# A nanobody interface with nuclear receptor 2C2-associated protein

The target was nuclear receptor 2C2-associated protein, from amniotes. Its site consisted mostly of loop residues, including Leu19, His20, Gln44, Gln68, Phe71, Phe124, Phe125 and Arg127 in the sequence below.

Target: MPEAPLICSETASRVSSVLHRDAKQFGKKHMFDGSEETCWSSDQGSSQWVTLEFPQTVQVSRLQLQFQGGFACRLCTLEGCRKGEELVKILDFYPDDVHALQSFPVQGATLDRLRITFARSTDFFGRIVVYHLSVLGEKL

Starting nanobody: QVQLQESGGGLVQAGGSLRLSCVASGRPIIGFQMVWFRQAPGKERKFVAAIFLGSTLYAESVKGRFTISRDNAKNTVHLQMNSLKPEDTAVYYCHSSEIGRKDSYWGKGTQVTVSS

Structure prediction before any mutation:
Amino acid sequence: MPEAPLICSETASRVSSVLHRDAKQFGKKHMFDGSEETCWSSDQGSSQWVTLEFPQTVQVSRLQLQFQGGFACRLCTLEGCRKGEELVKILDFYPDDVHALQSFPVQGATLDRLRITFARSTDFFGRIVVYHLSVLGEKL
Amino acid sequence: QVQLQESGGGLVQAGGSLRLSCVASGRPIIGFQMVWFRQAPGKERKFVAAIFLGSTLYAESVKGRFTISRDNAKNTVHLQMNSLKPEDTAVYYCHSSEIGRKDSYWGKGTQVTVSS
């Protein structure tokens, strides 16, 4: 089966924070709207993350992230689990501090819920800015 | 587009003070991250101080001696430098960035020379 986008209108999302609590300007929806002009921005701090909960079990094969340069991170951790279970670490990956879309392979992780933790922000105040987040794989 | 112009550099004796200014034009800087860097001859550019809204951050080597501040009415960021040491000698650069805008901007720098 070819890889396909897994995030859809029924995917529930949460983020660690939103800059100024201004969801209209910097909210999580901007990671999924396909616009190069809008983004999610976290607030200041040392613990930044995104969670996704899919309407059905998926097998994840790839993540794509587009940051703003200067507001990216050096370390991301992907965690996942089945419904009703605790998150378990799947892998670490290491983005570059650039604005270009970056792609990260994942060896066939089966899950209902995932969390991406953004560590070692390249911003002096610990913010993370994401223009685009995609999860690719297969619906099961 | 944002243009940055530093001023206030010069020659000062050790133990003295200088106040640097970075005047921005093009857009108001209230929502920007503003940063001072410095570059000594033959060395890489190094972080000095940053300000974002009410939050500030300082390099350990200048903490307690330098103060970054912002004057939104004049669209200006300042660096008050007290108790200057010869090792503070460098070209000081102002840098700006804004969340949601991919470009960032540098000033041309202002020379600070601290004599012993």

Numbering ran sequentially along each chain, without an antibody scheme. All structures and effects on binding were computed, not measured, and may be mistaken. Each mutant was compared with the parent sequence, the best design up to that point.

## CDR2 and the CDR3 loop

The first mutant, A50L with S55N in CDR2, was predicted to be severely deleterious. Binder Ala50 and Ser55 had both rested against target Phe125, with Ser55 also hydrogen-bonded to target Gln44. The mutant could not be docked reliably, perhaps because leucine needed more room than alanine had left.

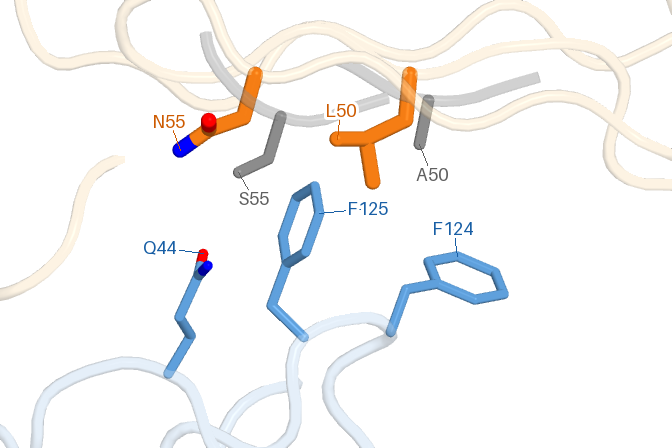
S55N and A50L near target Gln44, Phe124 and Phe125, with old side chains gray, new ones orange and target residues blue. Each close-up shows one of several predicted models, with close polar atoms joined by dashes; a bond that most other predictions lack is treated as absent in the text.

In CDR3, S97I with G100L was expected to hurt badly. Binder Ser97 had lain against target Phe71, while the Gly100 backbone hydrogen-bonded to target Gln68 and Tyr131. No dependable pose emerged. Either larger side chain could have crowded the loop.

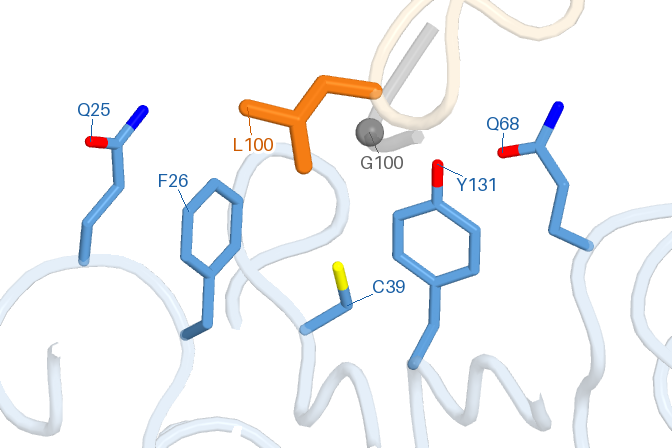
G100L beside target Phe26, Gln68 and Tyr131.

I99L with R101Q, also in CDR3, was predicted to weaken binding sharply. Binder Ile99 had nestled among target Leu19, Phe26, Phe71, Arg127 and Val129, and the Arg101 backbone had bonded to target Gln68. This mutant's placement was also uncertain. Leucine branches farther from the backbone than isoleucine and may have fitted poorly, though R101Q could also have contributed.

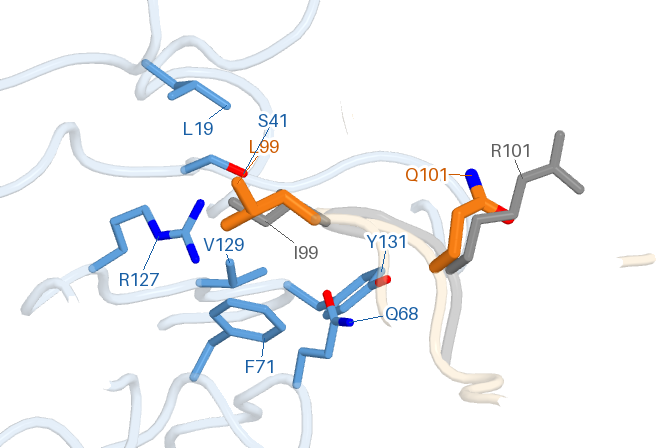
I99L and R101Q with target Leu19, Gln68, Phe71 and Val129.

F52L in CDR2 with E98N in CDR3 was predicted to be damaging. Binder Leu52 still reached target Phe125 and Arg127 but lost the phenylalanine's contact with Leu19, and binder Leu53 slipped off target His20. Asn98 kept the backbone bond to target Gln68, so losing the broad ring seemed the likelier cause.

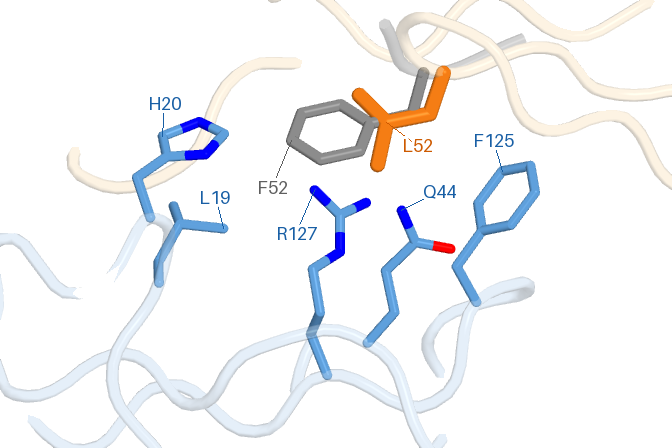
F52L among target Leu19, His20, Phe125 and Arg127.

L57I in CDR2 with K102P in CDR3 was predicted to be beneficial. Binder Lys102 had only grazed target Glu36, Gln66 and His99, whereas proline settled against His99 and may have stiffened the loop. Binder Ile57 kept target Phe125 but gave up Phe124, which binder Ala50 picked up, and Leu53 lost its hold on target His20. Both changes entered the parent sequence.

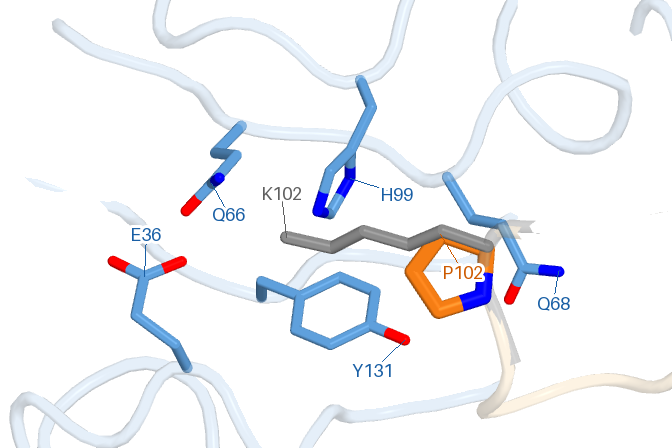
K102P near target Glu36, Gln66 and His99.

## Around target Leu19, Phe125 and Arg127

A mutant combining F52W and S55D in CDR2 with S97L in CDR3 was predicted to be strongly deleterious. Binder Trp52 touched target Phe125 and Arg127 but missed Leu19. Asp55 preserved the serine's contacts with target Gln44 and Phe125, and Leu97 stayed against target Phe71. Such modest differences did not explain so large a drop.

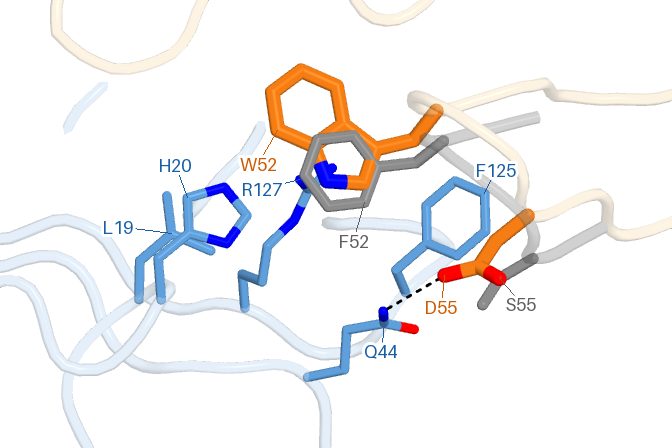
F52W and S55D with target Leu19, Gln44, Phe125 and Arg127.

F52W with I99V in CDR3 was predicted to strengthen binding. This time binder Trp52 kept target Leu19, Phe125 and Arg127 and extended to His20 and Gln44, as a larger ring could. Val99, still branched at its beta carbon, retained all the isoleucine's partners, and binder Ile57 reached target Phe124. The pair was carried forward.

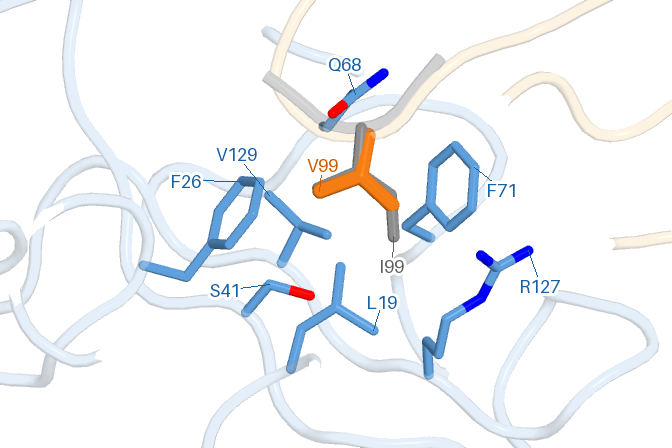
I99V among target Leu19, Phe26, Phe71, Arg127 and Val129.

T56E in CDR2 with V99M in CDR3 was expected to hurt considerably. Binder position 56 only brushed target Phe125 with either residue. Met99 lost target Phe26 and met Ser41 instead, suggesting that a long, flexible chain suited this pocket less well than compact valine.

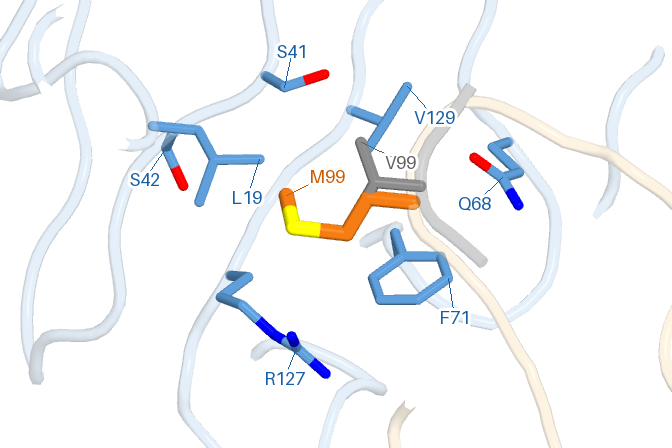
V99M with target Leu19, Ser41, Phe71 and Val129.

Within CDR2, L53P with I57L was predicted to weaken binding. Binder Pro53 lacked even the leucine's faint contact with target His20. Leu57 touched target Phe124 and Phe125 just as isoleucine had, and binder Trp52 gained a hydrogen bond to target Gln44. The contacts offered little explanation, although proline may have strained the loop.

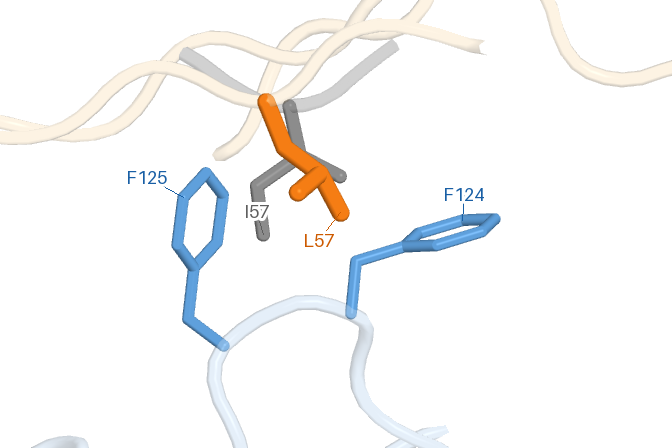
I57L beside target Phe124 and Phe125.

## CDR1 and the polar contacts

Q33T in CDR1 with E98R in CDR3 was predicted to be neutral, and the parent sequence stayed unchanged. Like the glutamine, binder Thr33 lay against target Phe125 and hydrogen-bonded to Arg127. Binder position 98 bonded to target Gln68 through its backbone, which may explain why a charge reversal was tolerated.

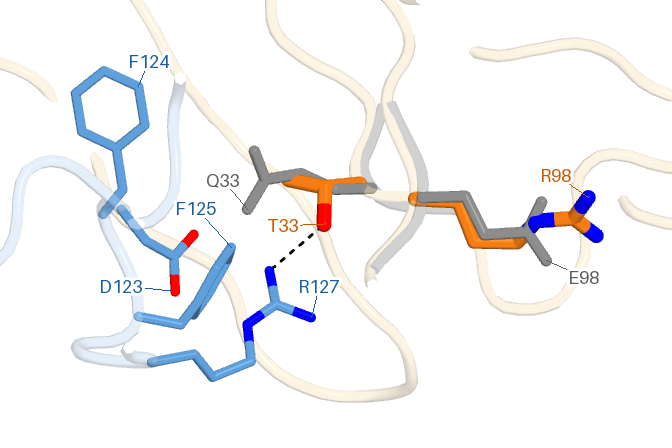
Q33T and E98R, shown with target Asp123, Phe124, Phe125 and Arg127.

Q33T with the CDR2 changes L53E and S55D was predicted to be advantageous. Binder Thr33 again preserved the glutamine's contacts. Glu53 hydrogen-bonded to target His20, which leucine had hardly reached. Asp55 stayed against target Phe125 and restored a bond to Gln44 that Ser55 had by then lost. These carboxylates, both good hydrogen-bond acceptors, plausibly supplied the gain, and all three changes were kept. With F52W and S55D now both accepted, S97L became the main suspect in their earlier triple mutant.

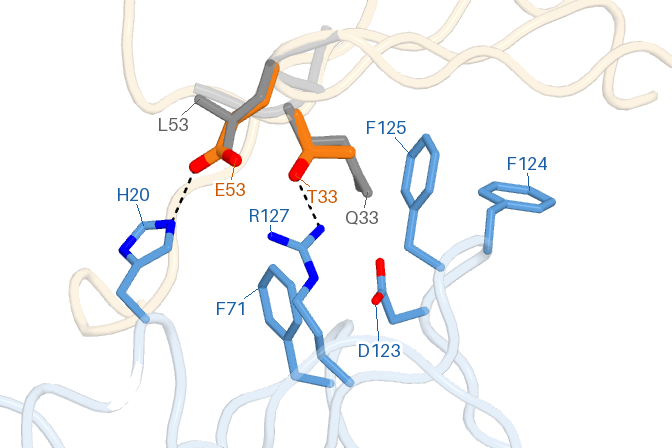
Q33T and L53E with target His20, Phe125 and Arg127.

T33V in CDR1 with V99T and G100S in CDR3 was predicted to be highly damaging. No trustworthy complex was obtained. Binder Val33 lacked a hydroxyl to offer target Arg127, Thr99 brought one to a largely nonpolar pocket, and Ser100 added a side chain where the backbone had bonded to target Gln68 and Tyr131. Any of these could have mattered.

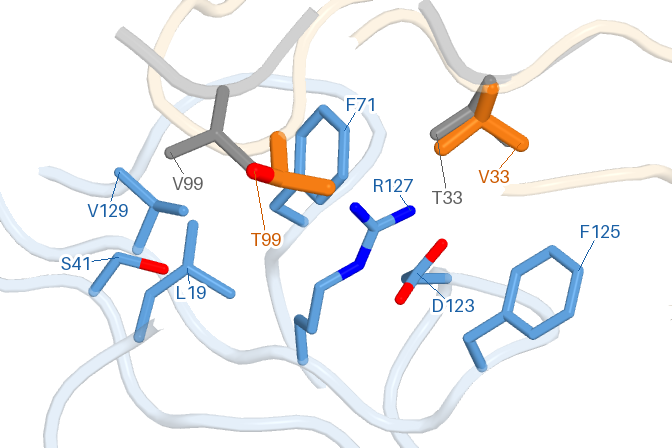
V99T and T33V, overlaid on the parent's pose, with target Leu19, Phe71, Phe125 and Arg127.

T33V with I57F in CDR2 and G100K in CDR3 was predicted to weaken binding greatly. The pose was again unresolved. Besides losing the hydroxyl at binder position 33, this mutant placed a bulky ring where Ile57 had met target Phe124 and Phe125. Every replacement of binder Gly100 had accompanied a large loss, suggesting a need for its small size or flexibility, though none was tested alone.

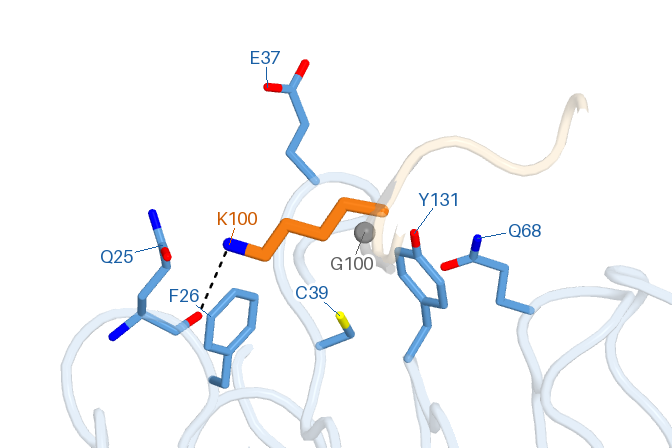
G100K near target Phe26, Glu37, Gln68 and Tyr131.

## The Phe71 pocket and its flanks

I51D in CDR2 with V99S in CDR3 was predicted to be very deleterious. Binder Ser99 retained only target Phe71, losing Leu19, Phe26, Arg127 and Val129, and was probably too small and polar for the pocket. Binder position 51 remained at the fringe of target Phe125, though aspartate there might have disturbed the nanobody's fold.

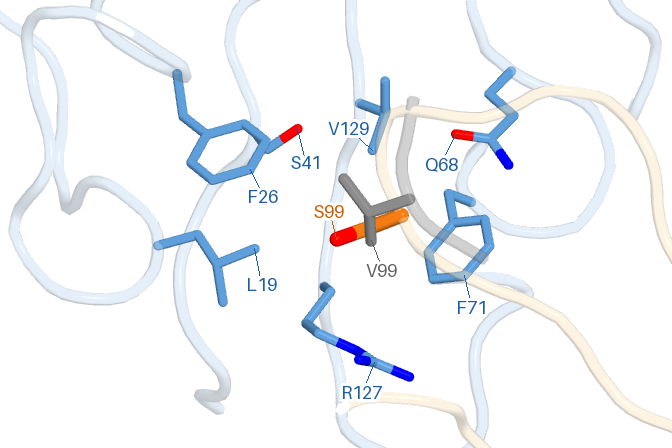
V99S among target Leu19, Phe26, Phe71, Arg127 and Val129.

Pairing V99S with A50L in CDR2 was expected to do great harm. No convincing binding arrangement was found. Both changes had appeared in poor mutants before, and together they may have underfilled the pocket beside target Phe71 while crowding target Phe125.

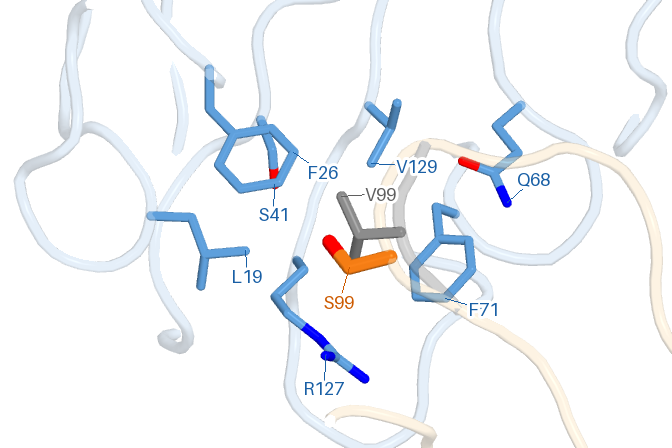
V99S, overlaid on the parent's pose, with target Leu19, Phe26, Phe71 and Val129.

V35N in CDR1 with P102T in CDR3 was predicted to be damaging. Binder Val35 had leaned on target Phe124, whereas polar asparagine made no lasting contact. Thr102 still met target His99, so the loss probably reflected weaker nonpolar packing, the absence of proline's rigidity, or both.

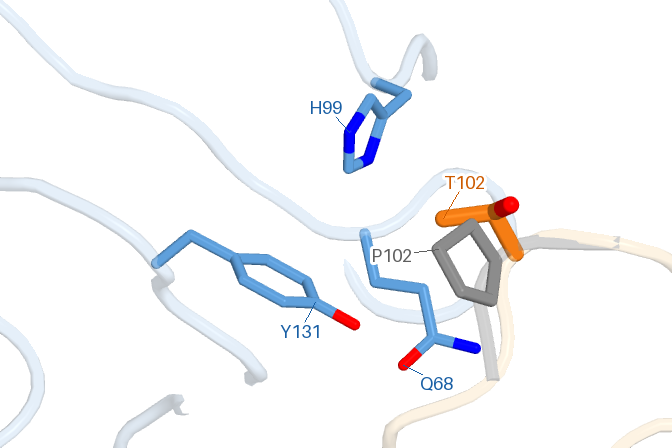
P102T near target Gln68, His99 and Tyr131.

## What the target favored

The best design carried Q33T, F52W, L53E, S55D, L57I, I99V and K102P. It was predicted to bind far better than the start, with a confidently modelled interface.

Final nanobody: QVQLQESGGGLVQAGGSLRLSCVASGRPIIGFTMVWFRQAPGKERKFVAAIWEGDTIYAESVKGRFTISRDNAKNTVHLQMNSLKPEDTAVYYCHSSEVGRPDSYWGKGTQVTVSS

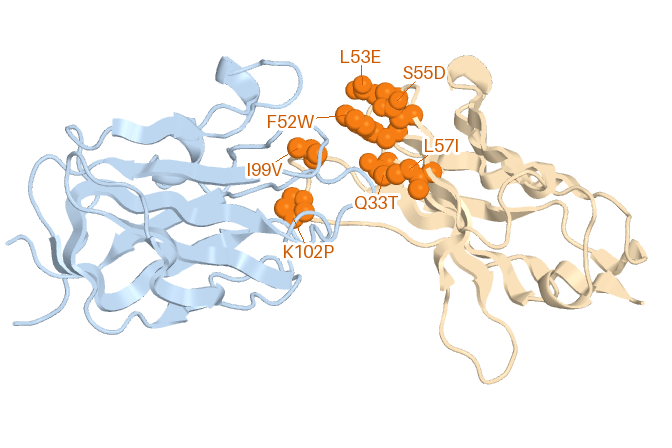
The final complex, with the target pale blue, the binder pale orange and side chains that differ from the start as orange spheres.

The predictions favored a compact, beta-branched, nonpolar residue at binder position 99, among target Leu19, Phe26, Phe71, Arg127 and Val129. Around it, they favored small Ser97, Gly100 and a CDR3 backbone free to bond with target Gln68 and Tyr131, followed by Pro102 against target His99. Position 98 appeared to accept either charge.

Target Phe124 and Phe125 were best covered by binder Val35, Ala50, Ile57 and framework Phe37 and Phe47, with a large aromatic at position 52 spanning from Phe125 to target Leu19. Binder Thr33, Glu53 and Asp55 provided the favored polar partners for target Arg127, His20 and Gln44, respectively.

The predictions argued against added bulk at binder positions 50, 97 and 100, leucine, methionine or polar residues at 99, a smaller side chain at 52, and loss of hydrogen bonding at 33 or nonpolar contact at 35. Because changes always came in groups, each of these preferences remained an inference.